Side-chain changes in a minibinder against a poly [ADP-ribose] polymerase

The binder covered a patch of loops and short helical stretches on a poly [ADP-ribose] polymerase from Sauria, a surface mixing polar, basic and hydrophobic side chains. The starting design, a 93-residue minibinder, met it mainly through helices 2, 3 and 4. All structures and binding effects described here were computed, not measured.

Target sequence: MTTCFTSEIGAYFGHEINGFVCLNLLFYLLTAFFEPSSTLKHEILKMQIGSVELQLEEGDITKQKTDAIVNITNQTFNRRNGASKAILQGAGPQVVKECDDLASQPHNNLICTQGGNLPCKNIIHLVHGDDIKNQVSQTLMECEERQFTSVVFPAIGTGLYRLETMRVKVVALKPEMVEYKKVQDIFNLTCKGYTIQKIERIQNPYQMKAYQIKKQEMDAKNGSINNERLLFHGTDSTSVTHINSTGFNRSYAGFLPGNGTYFAVNACYSANDTYSKPDASGIKYMYLARVLVGEYCVGSKGLVVPHQKSGTDPTDLYDSVTDHLKKPNLFVIFNDIQAYPEYLITFYL

Starting binder: DEELKKRILDFYETYKDLNDDEQDAALDKFNDENFAGDMSDELIALFDVMSDFEKKESSEEEKEEFAEFLEEALDVIVERAEEDKKKKEEEEQ

Computed backbone of the complex, before any changes:
């Protein structure tokens, strides 16, 4: 089982962004390694994380024309079974000699060699049984240093990291990070009177996977339109843990445009105390979420699913509803997997 | 195949105490005796996970989660082994 990891834009990523890519890559590698082969049916599964595209693909790693491939090997870099056998045989004796030479020097369980007779430019050799999160991070840093735009990982078994890394994590962003500043700028566009206490990235791999599957389905259905928007959701302190772990709660307030989960185009709308209710210390909470709005129509009071499109298929519904078709202020979704709570913004007046 | 699962677990108990060269040789022999295809990557990954779990002090809940994971992983290995056996038989016809 092989995974192709490519960047379509060639953007340079900092270590914190690479940490998020590593988590999603780890999830896909674990899933592919221990899934029955017949279940995959030769499909290519794709996921976009910023400018980086992750692909899950079944194939022969020795035939990949990427900038790098990853070889899982032993402490002496001479493993002669599994994919490592095929990699070293295909790479040839010059790579075997390079491995032997580098093995006698300090290597921190990672070396980089030429591709030799393989179509890839380089091989990154990793010693099995080490800290897989660190190894994936080191590999991505090596690729960035060498300006590689593509790398292929074989499946990497990490059952304990599956249990640990598949749990929900909340990661505080540092104010100097580009990621922090992007979220801050979006918030401050309409919400200038508030002070941001912190911005946290929510890492929920199962919820992210469900969201991405729904996004792929919607992208296929709707053609060339962009189905995804970054929208705001104000909440109180008592809902944060639930939203981080299980997603957004539906609203039953009966407001226009319907009875679903509400998202605002502008942060200032969500900052209203009705939505971002202050806690006992005056601290307020809102999410900047990824939301699959898709094709939308104007909603109505009491709506519990979007309206049917004007075609002949009664099951062909709009994807979401809005308050104003030309100048939306709000979107309402009716399916929990159409939104992902990516950032939690903690703020005060 | 419960008998194959037992052989994998029994093999792990001797494999884990070997050095790198001995592990590679033992794995090659075990693979040749028990599988039509090369299952080395799957077995190494499973054994690394089992080794890491043995080194940790774990709660009863964590032990139960690991046991479920281990059974799922063994099921996948056995299923892939059966697929490889069927492919080899088809090629020989």
């Amino acid at each position: 089982m092989t995974t192709c990891f490519t960047s379509e834009i060639g953007a340079y990523f900092g270590h914190e962004i690479n940490g998020f890519v590593c988590l999603n890559l780890l999830f896909y590698l674990l899933t592919a390694f221990f899934e029955p082969s017949s279940t995959l049916k030769h499909e290519i599964l794709k996921m976009q994380i910023g400018s980086v595209e992750l692909q899950l693909e079944e194939g022969d790693i020795t035939k990949q024309k990427t900038d790098a491939i990853v070889n899982i090997t032993n402490q002496t870099f001479n493993r002669r079974n599994g994919a490592s056998k095929a990699i070293l045989q295909g790479a040839g004796p010059q790579v075997v000699k390079e491995c032997d030479d580098l093995a006698s020097q300090p290597h921190n369980n990672l070396i980089c060699t030429q591709g030799g007779n393989l179509p890839c430019k380089n091989i990154i050799h990793l010693v099995h049984g080490d800290d897989i999160k660190n190894q994936v991070s080191q590999t991505l840093m090596e690729c960035e240093e060498r300006q590689f735009t593509s790398v292929v990982f074989p499946a990497i078994g990490t059952g304990l990291y599956r249990l640990e890394t598949m749990r929900v994590k909340v990661v505080a962003l540092k104010p100097e990070m580009v990621e922090y500043k992007k979220v801050q700028d979006i918030f401050n566009l309409t919400c200038k009177g508030y002070t941001i206490q912190k911005i946290e990235r929510i890492q929920n791999p199962y919820q992210m996977k469900a969201y991405q599957i729904k996004k792929q389905e919607m992208d296929a259905k709707n053609g060339s339109i962009n189905n995804e928007r970054l929208l705001f959701h104000g909440t109180d302190s008592t809902s944060v843990t639930h939203i981080n772990s299980t997603g957004f709660n539906r609203s039953y307030a009966g407001f226009l445009p319907g009875n679903g989960t509400y998202f605002a185009v502008n942060a200032c709308y969500s900052a209203n105390d009705t939505y971002s209710k202050p806690d006992a210390s005056g601290i307020k909470y809102m999410y900047l979420a990824r939301v699959l709005v898709g094709e939308y129509c104007v909603g109505s009071k009491g709506l519990v699913v979007p309206h049917q499109k004007s075609g002949t298929d009664p099951t062909d519904l709009y994807d979401s509803v809005t308050d104003h078709l030309k100048k939306p202020n709000l979107f309402v979704i009716f399916n929990d997997i159409q939104a992902y709570p990516e950032y939690l913004i903690t703020f005060y007046l | 195949d419960e008998e194959l699962k037992k052989r994998i677990l029994d093999f792990y108990e001797t494999y884990k105490d070997l050095n790198d060269d001995e592990q590679d040789a033992a794995l090659d022999k075990f693979n040749d005796e028990n599988f039509a295809g090369d299952m080395s990557d799957e077995l190494i990954a499973l054994f690394d996970v089992m080794s890491d779990f043995e080194k940790k002090e774990s709660s009863e809940e964590e032990k139960e989660e690991f046991a479920e994971f281990l059974e799922e992983a063994l099921d996948v290995i056995v299923e892939r082994a059966e697929e490889d056996k069927k492919k080899k038989e088809e090629e020989e016809q």

Each round swapped one or two binder residues and was compared with the baseline, the best design up to that point.

1. R80→Y, in helix 4, was predicted to leave binding about the same. Arginine had hydrogen-bonded to the backbone of target A32 and F33, whereas tyrosine only grazed target F34 and G159 in a shifted pose. Those bonds therefore seemed dispensable, and the baseline stood.

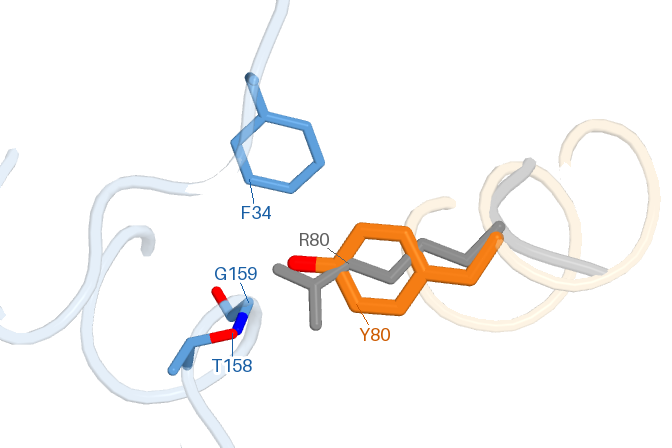
R80→Y near target F34, T158 and G159, with the old binder laid onto the new pose, the old side chain gray, the new one orange and target residues blue. The close-ups each come from a single predicted structure, whose polar contacts are dashed; the text goes by what most predictions agree on, which may be fewer bonds.

2. D24→P in helix 2, together with R80→Q, was predicted to weaken binding greatly. Proline replaced a hydrogen bond to target N74 with a backbone bond to target N81, glutamine found no lasting partner, and the pose moved. Proline may have strained the helix, but the two swaps could not be separated. Both were dropped.

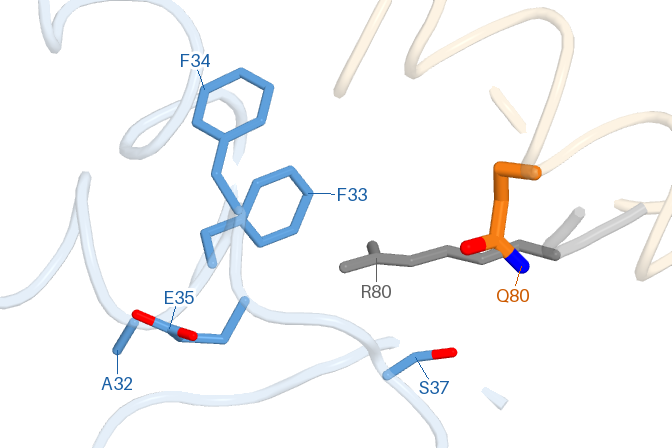
R80→Q with target A32, F33, F34, E35 and S37.

3. With D52→N, in helix 3, predicted binding hardly changed. Aspartate had only brushed target G129, and asparagine hydrogen-bonded to its backbone. The binder also shifted and lost the salt bridge from its E65 to target R167, perhaps offsetting the new bond. The swap was set aside.

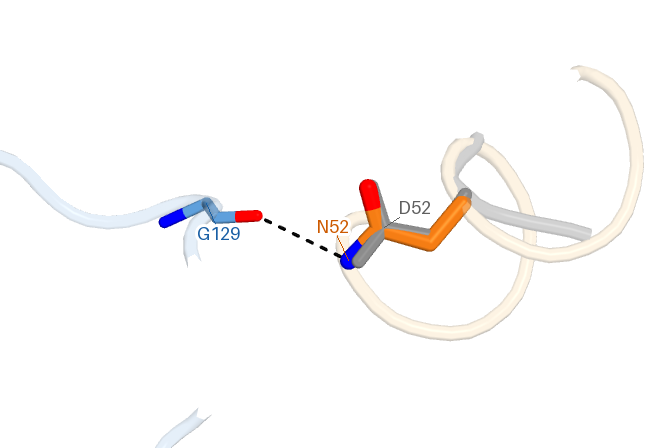
D52→N beside target G129, with the old binder laid onto the new pose.

4. D48→S, also in helix 3, was predicted to weaken binding. Aspartate had lain against target H128 and G129, hydrogen-bonding to the histidine and the glycine backbone. Serine kept only the G129 contacts, probably being too short to serve both residues. D48 stayed.

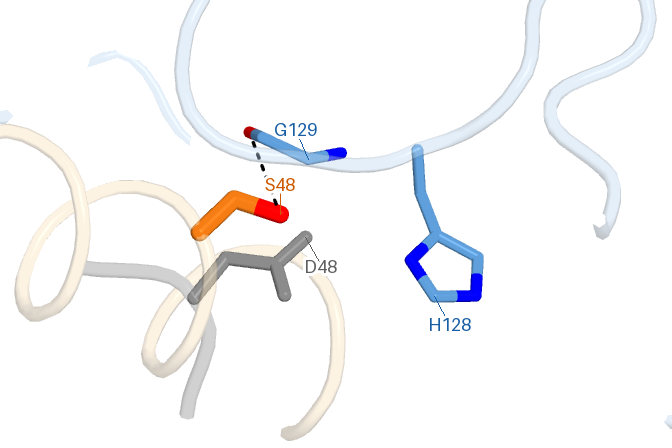
D48→S with target H128 and G129.

5. D24→N was predicted to strengthen binding. Aspartate had bonded to target N74; in a shifted pose, asparagine bonded to both the side chain and backbone of target N78. Binder D20 also gained hydrogen bonds to target T76. An amide can donate as well as accept hydrogen bonds, which may have suited this polar loop. This design became the baseline.

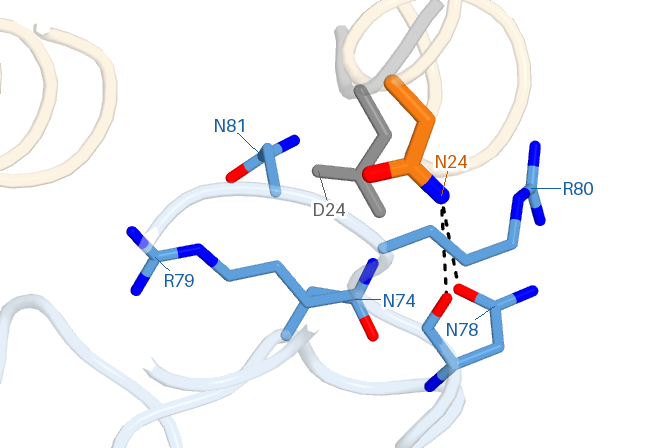
D24→N with target N74 and N78 to N81, the old binder laid onto the new pose.

6. Pairing I44→E in helix 3 with V76→I in helix 4 made little difference to predicted binding. Glutamate kept isoleucine's packing against target R79 and H128, adding a salt bridge to the first and a hydrogen bond to the second. I76 extended valine's contact with target G159 to L163. The cost of shielding a charge from water may have cancelled these gains, and neither swap was kept.

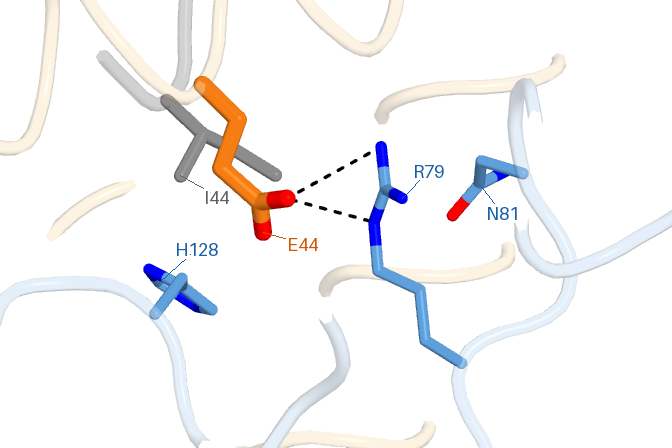
I44→E with target R79, N81 and H128.

7. Q23→R and N24→D, both in helix 2, were together predicted to weaken binding. Neither residue at position 23 held a contact. Aspartate at 24 returned from target N78 to N74, the pose shifted, and binder D20 lost its hold on target T76. This mirrored round 5, although an effect of the arginine could not be excluded. The baseline was unchanged.

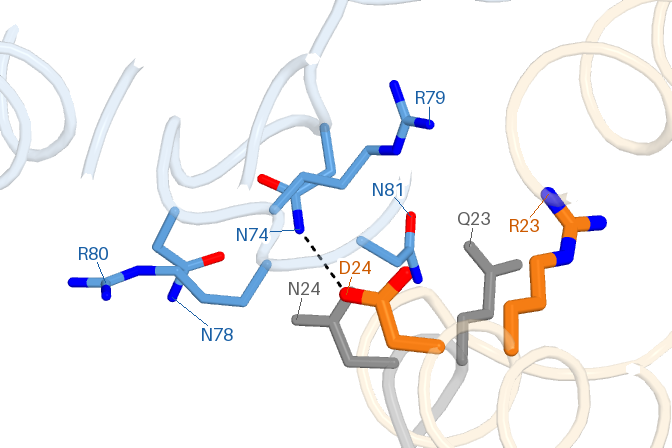
N24→D and Q23→R with target N74 and N78 to N81.

8. Combining D41→E in helix 3 with F66→Y in helix 4 was predicted to weaken binding. The longer glutamate preserved the salt bridge to target R79 and the bond to the backbone of target A83, but no longer packed against target I156. Tyrosine lost phenylalanine's faint contact with target R167. Either change could have been responsible, and both were discarded.

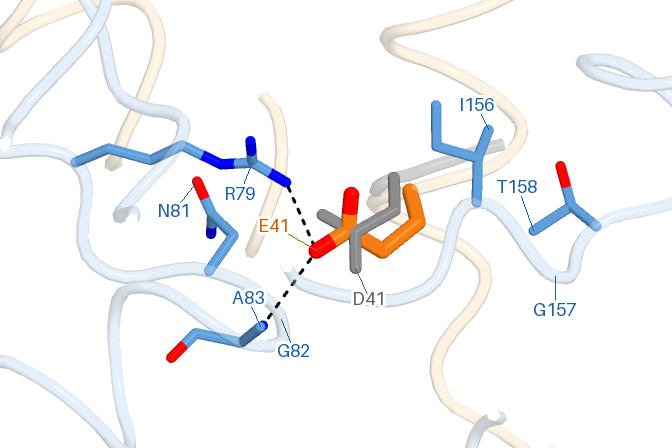
D41→E with target R79, N81 to A83 and I156 to T158.

9. Binding was predicted to weaken with D48→N. Asparagine retained the bond to target H128 but lost the one to the G129 backbone as the pose moved. Serine and asparagine had each kept just one of the two bonds, suggesting that the site favored a carboxylate able to accept both. Aspartate remained.

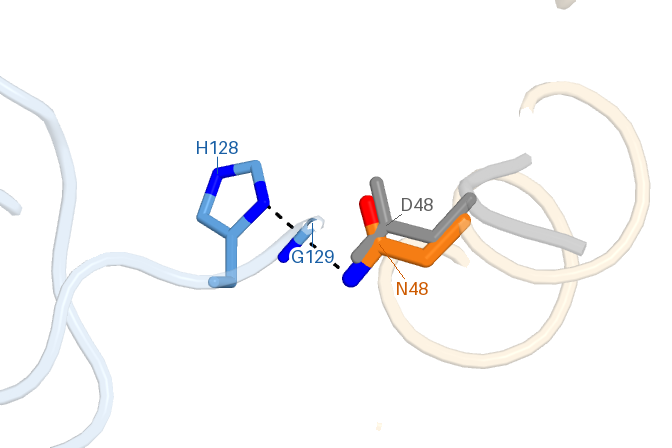
D48→N with target H128 and G129.

10. I44→W was predicted to weaken binding. Tryptophan reached beyond target R79 and H128 to I72 and T73, but binder D38 and D48 lost their bonds to the backbone of target G82 and G129, respectively. The bulky ring may have displaced these polar neighbors, and it was not retained.

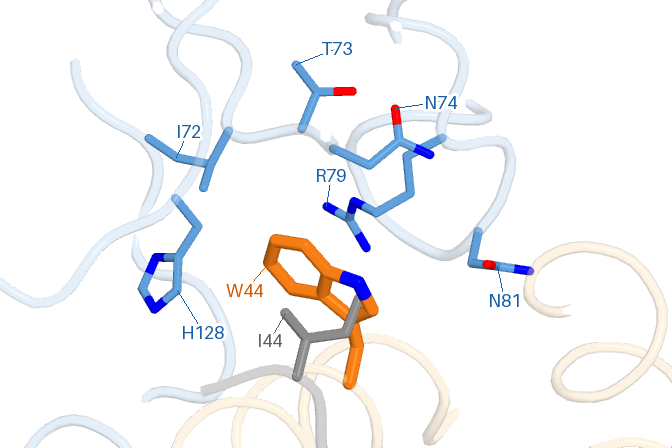
I44→W with target I72 to N74, R79, N81 and H128.

11. For F69→T, in helix 4, the prediction was essentially unchanged binding. Phenylalanine had rested on target L163, E164 and R167; after a shift in pose, threonine lay against target G159, L160 and L163. Binder V49 gained contact with target L160 and Y161, possibly compensating for the missing ring. The baseline kept F69.

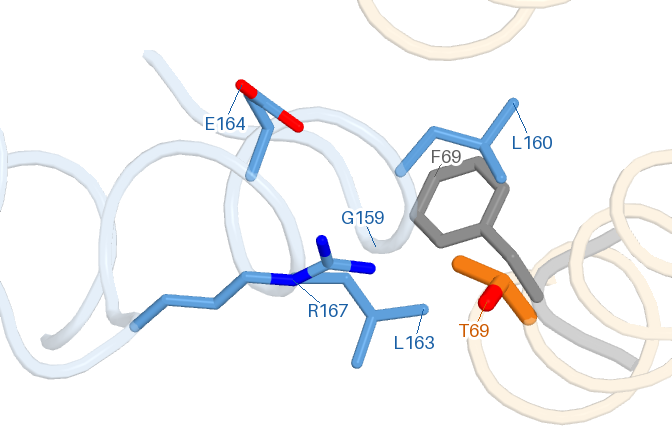
F69→T with target G159, L160, L163, E164 and R167.

12. A45→V, in helix 3, was predicted to strengthen binding. Alanine had scarcely reached target L160, whereas valine packed against both L160 and Y161, with no contact changes noted elsewhere. Its two extra methyl groups probably filled space beside these hydrophobic side chains. V45 joined N24 in the baseline.

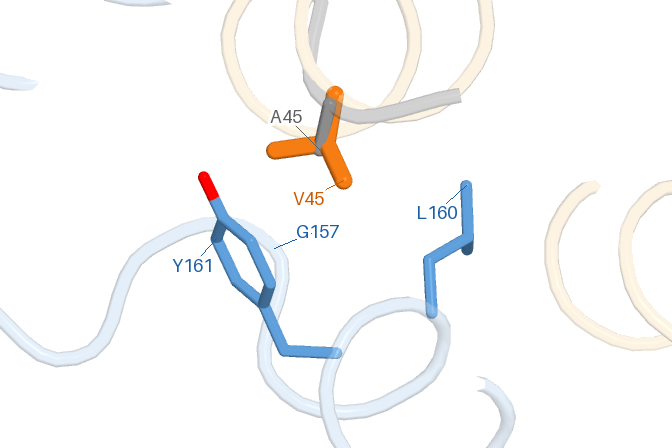
A45→V with target G157, L160 and Y161.

13. V49→F with D52→N, both in helix 3, was predicted to strengthen binding. Valine had no persistent contact in this baseline, while phenylalanine reached target L160, Y161 and E164, plausibly burying more nonpolar surface. Asparagine again bonded to the backbone of target G129. D52→N alone had been neutral in an earlier design, but V49→F was never tried alone, so the gain belonged to the pair. Both were carried forward.

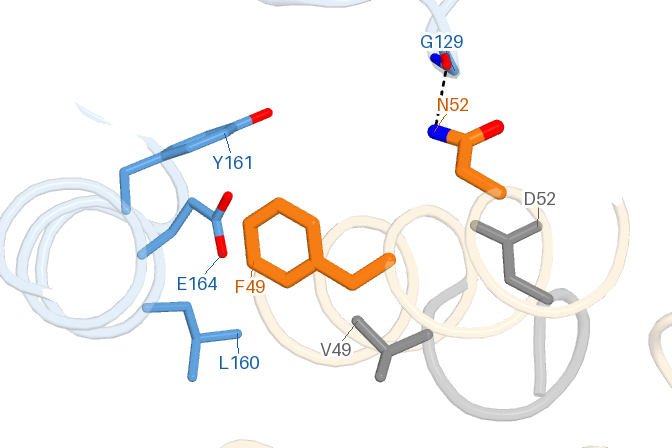
V49→F and D52→N with target G129, L160, Y161 and E164.

14. D41→T together with V45→I was predicted to weaken binding. Threonine reduced the salt bridge with target R79 to a hydrogen bond and lost the contacts with target G82 and A83. Isoleucine touched target L160 and Y161 as valine had, but binder F49 lost L160 and binder N52 lost its bond to G129. Lost charge, crowding or both could explain the result, and the baseline stood.

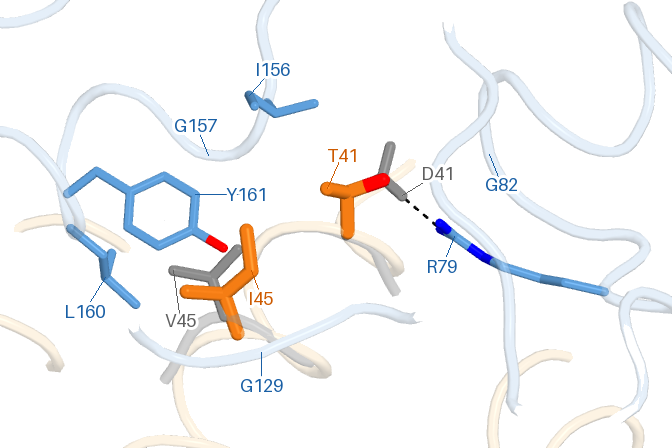
D41→T and V45→I with target R79, G82, G129, I156, G157, L160 and Y161.

The best design came from round 13 and carried D24→N, A45→V, V49→F and D52→N. It was predicted to bind far better than the start, with a confidently modelled interface.

Final binder: DEELKKRILDFYETYKDLNDDEQNAALDKFNDENFAGDMSDELIVLFDFMSNFEKKESSEEEKEEFAEFLEEALDVIVERAEEDKKKKEEEEQ

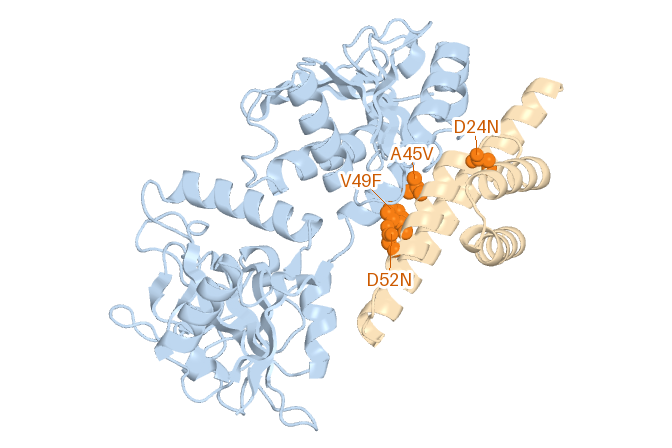
The final complex, with the target pale blue, the binder pale orange and side chains that differ from the start shown as orange spheres.

For this target, the predictions favored a polar network beside a hydrophobic patch. In binder helix 2, D20, D21 and a neutral amide at 24 supplied hydrogen bonds to the target loop from N74 to N78. In helix 3, aspartate was preferred at 48, bridging target H128 and G129, and remained at 41, pairing with target R79 and the A83 backbone. Valine at 45 and phenylalanine at 49, the latter accompanied by asparagine at 52, covered target L160 and Y161, while positions 69 and 80 tolerated quite different side chains. The predictions argued against removing the charge at 48 or placing tryptophan at 44 and, less certainly because these came in paired swaps, against proline at 24, glutamate or threonine at 41, and isoleucine at 45.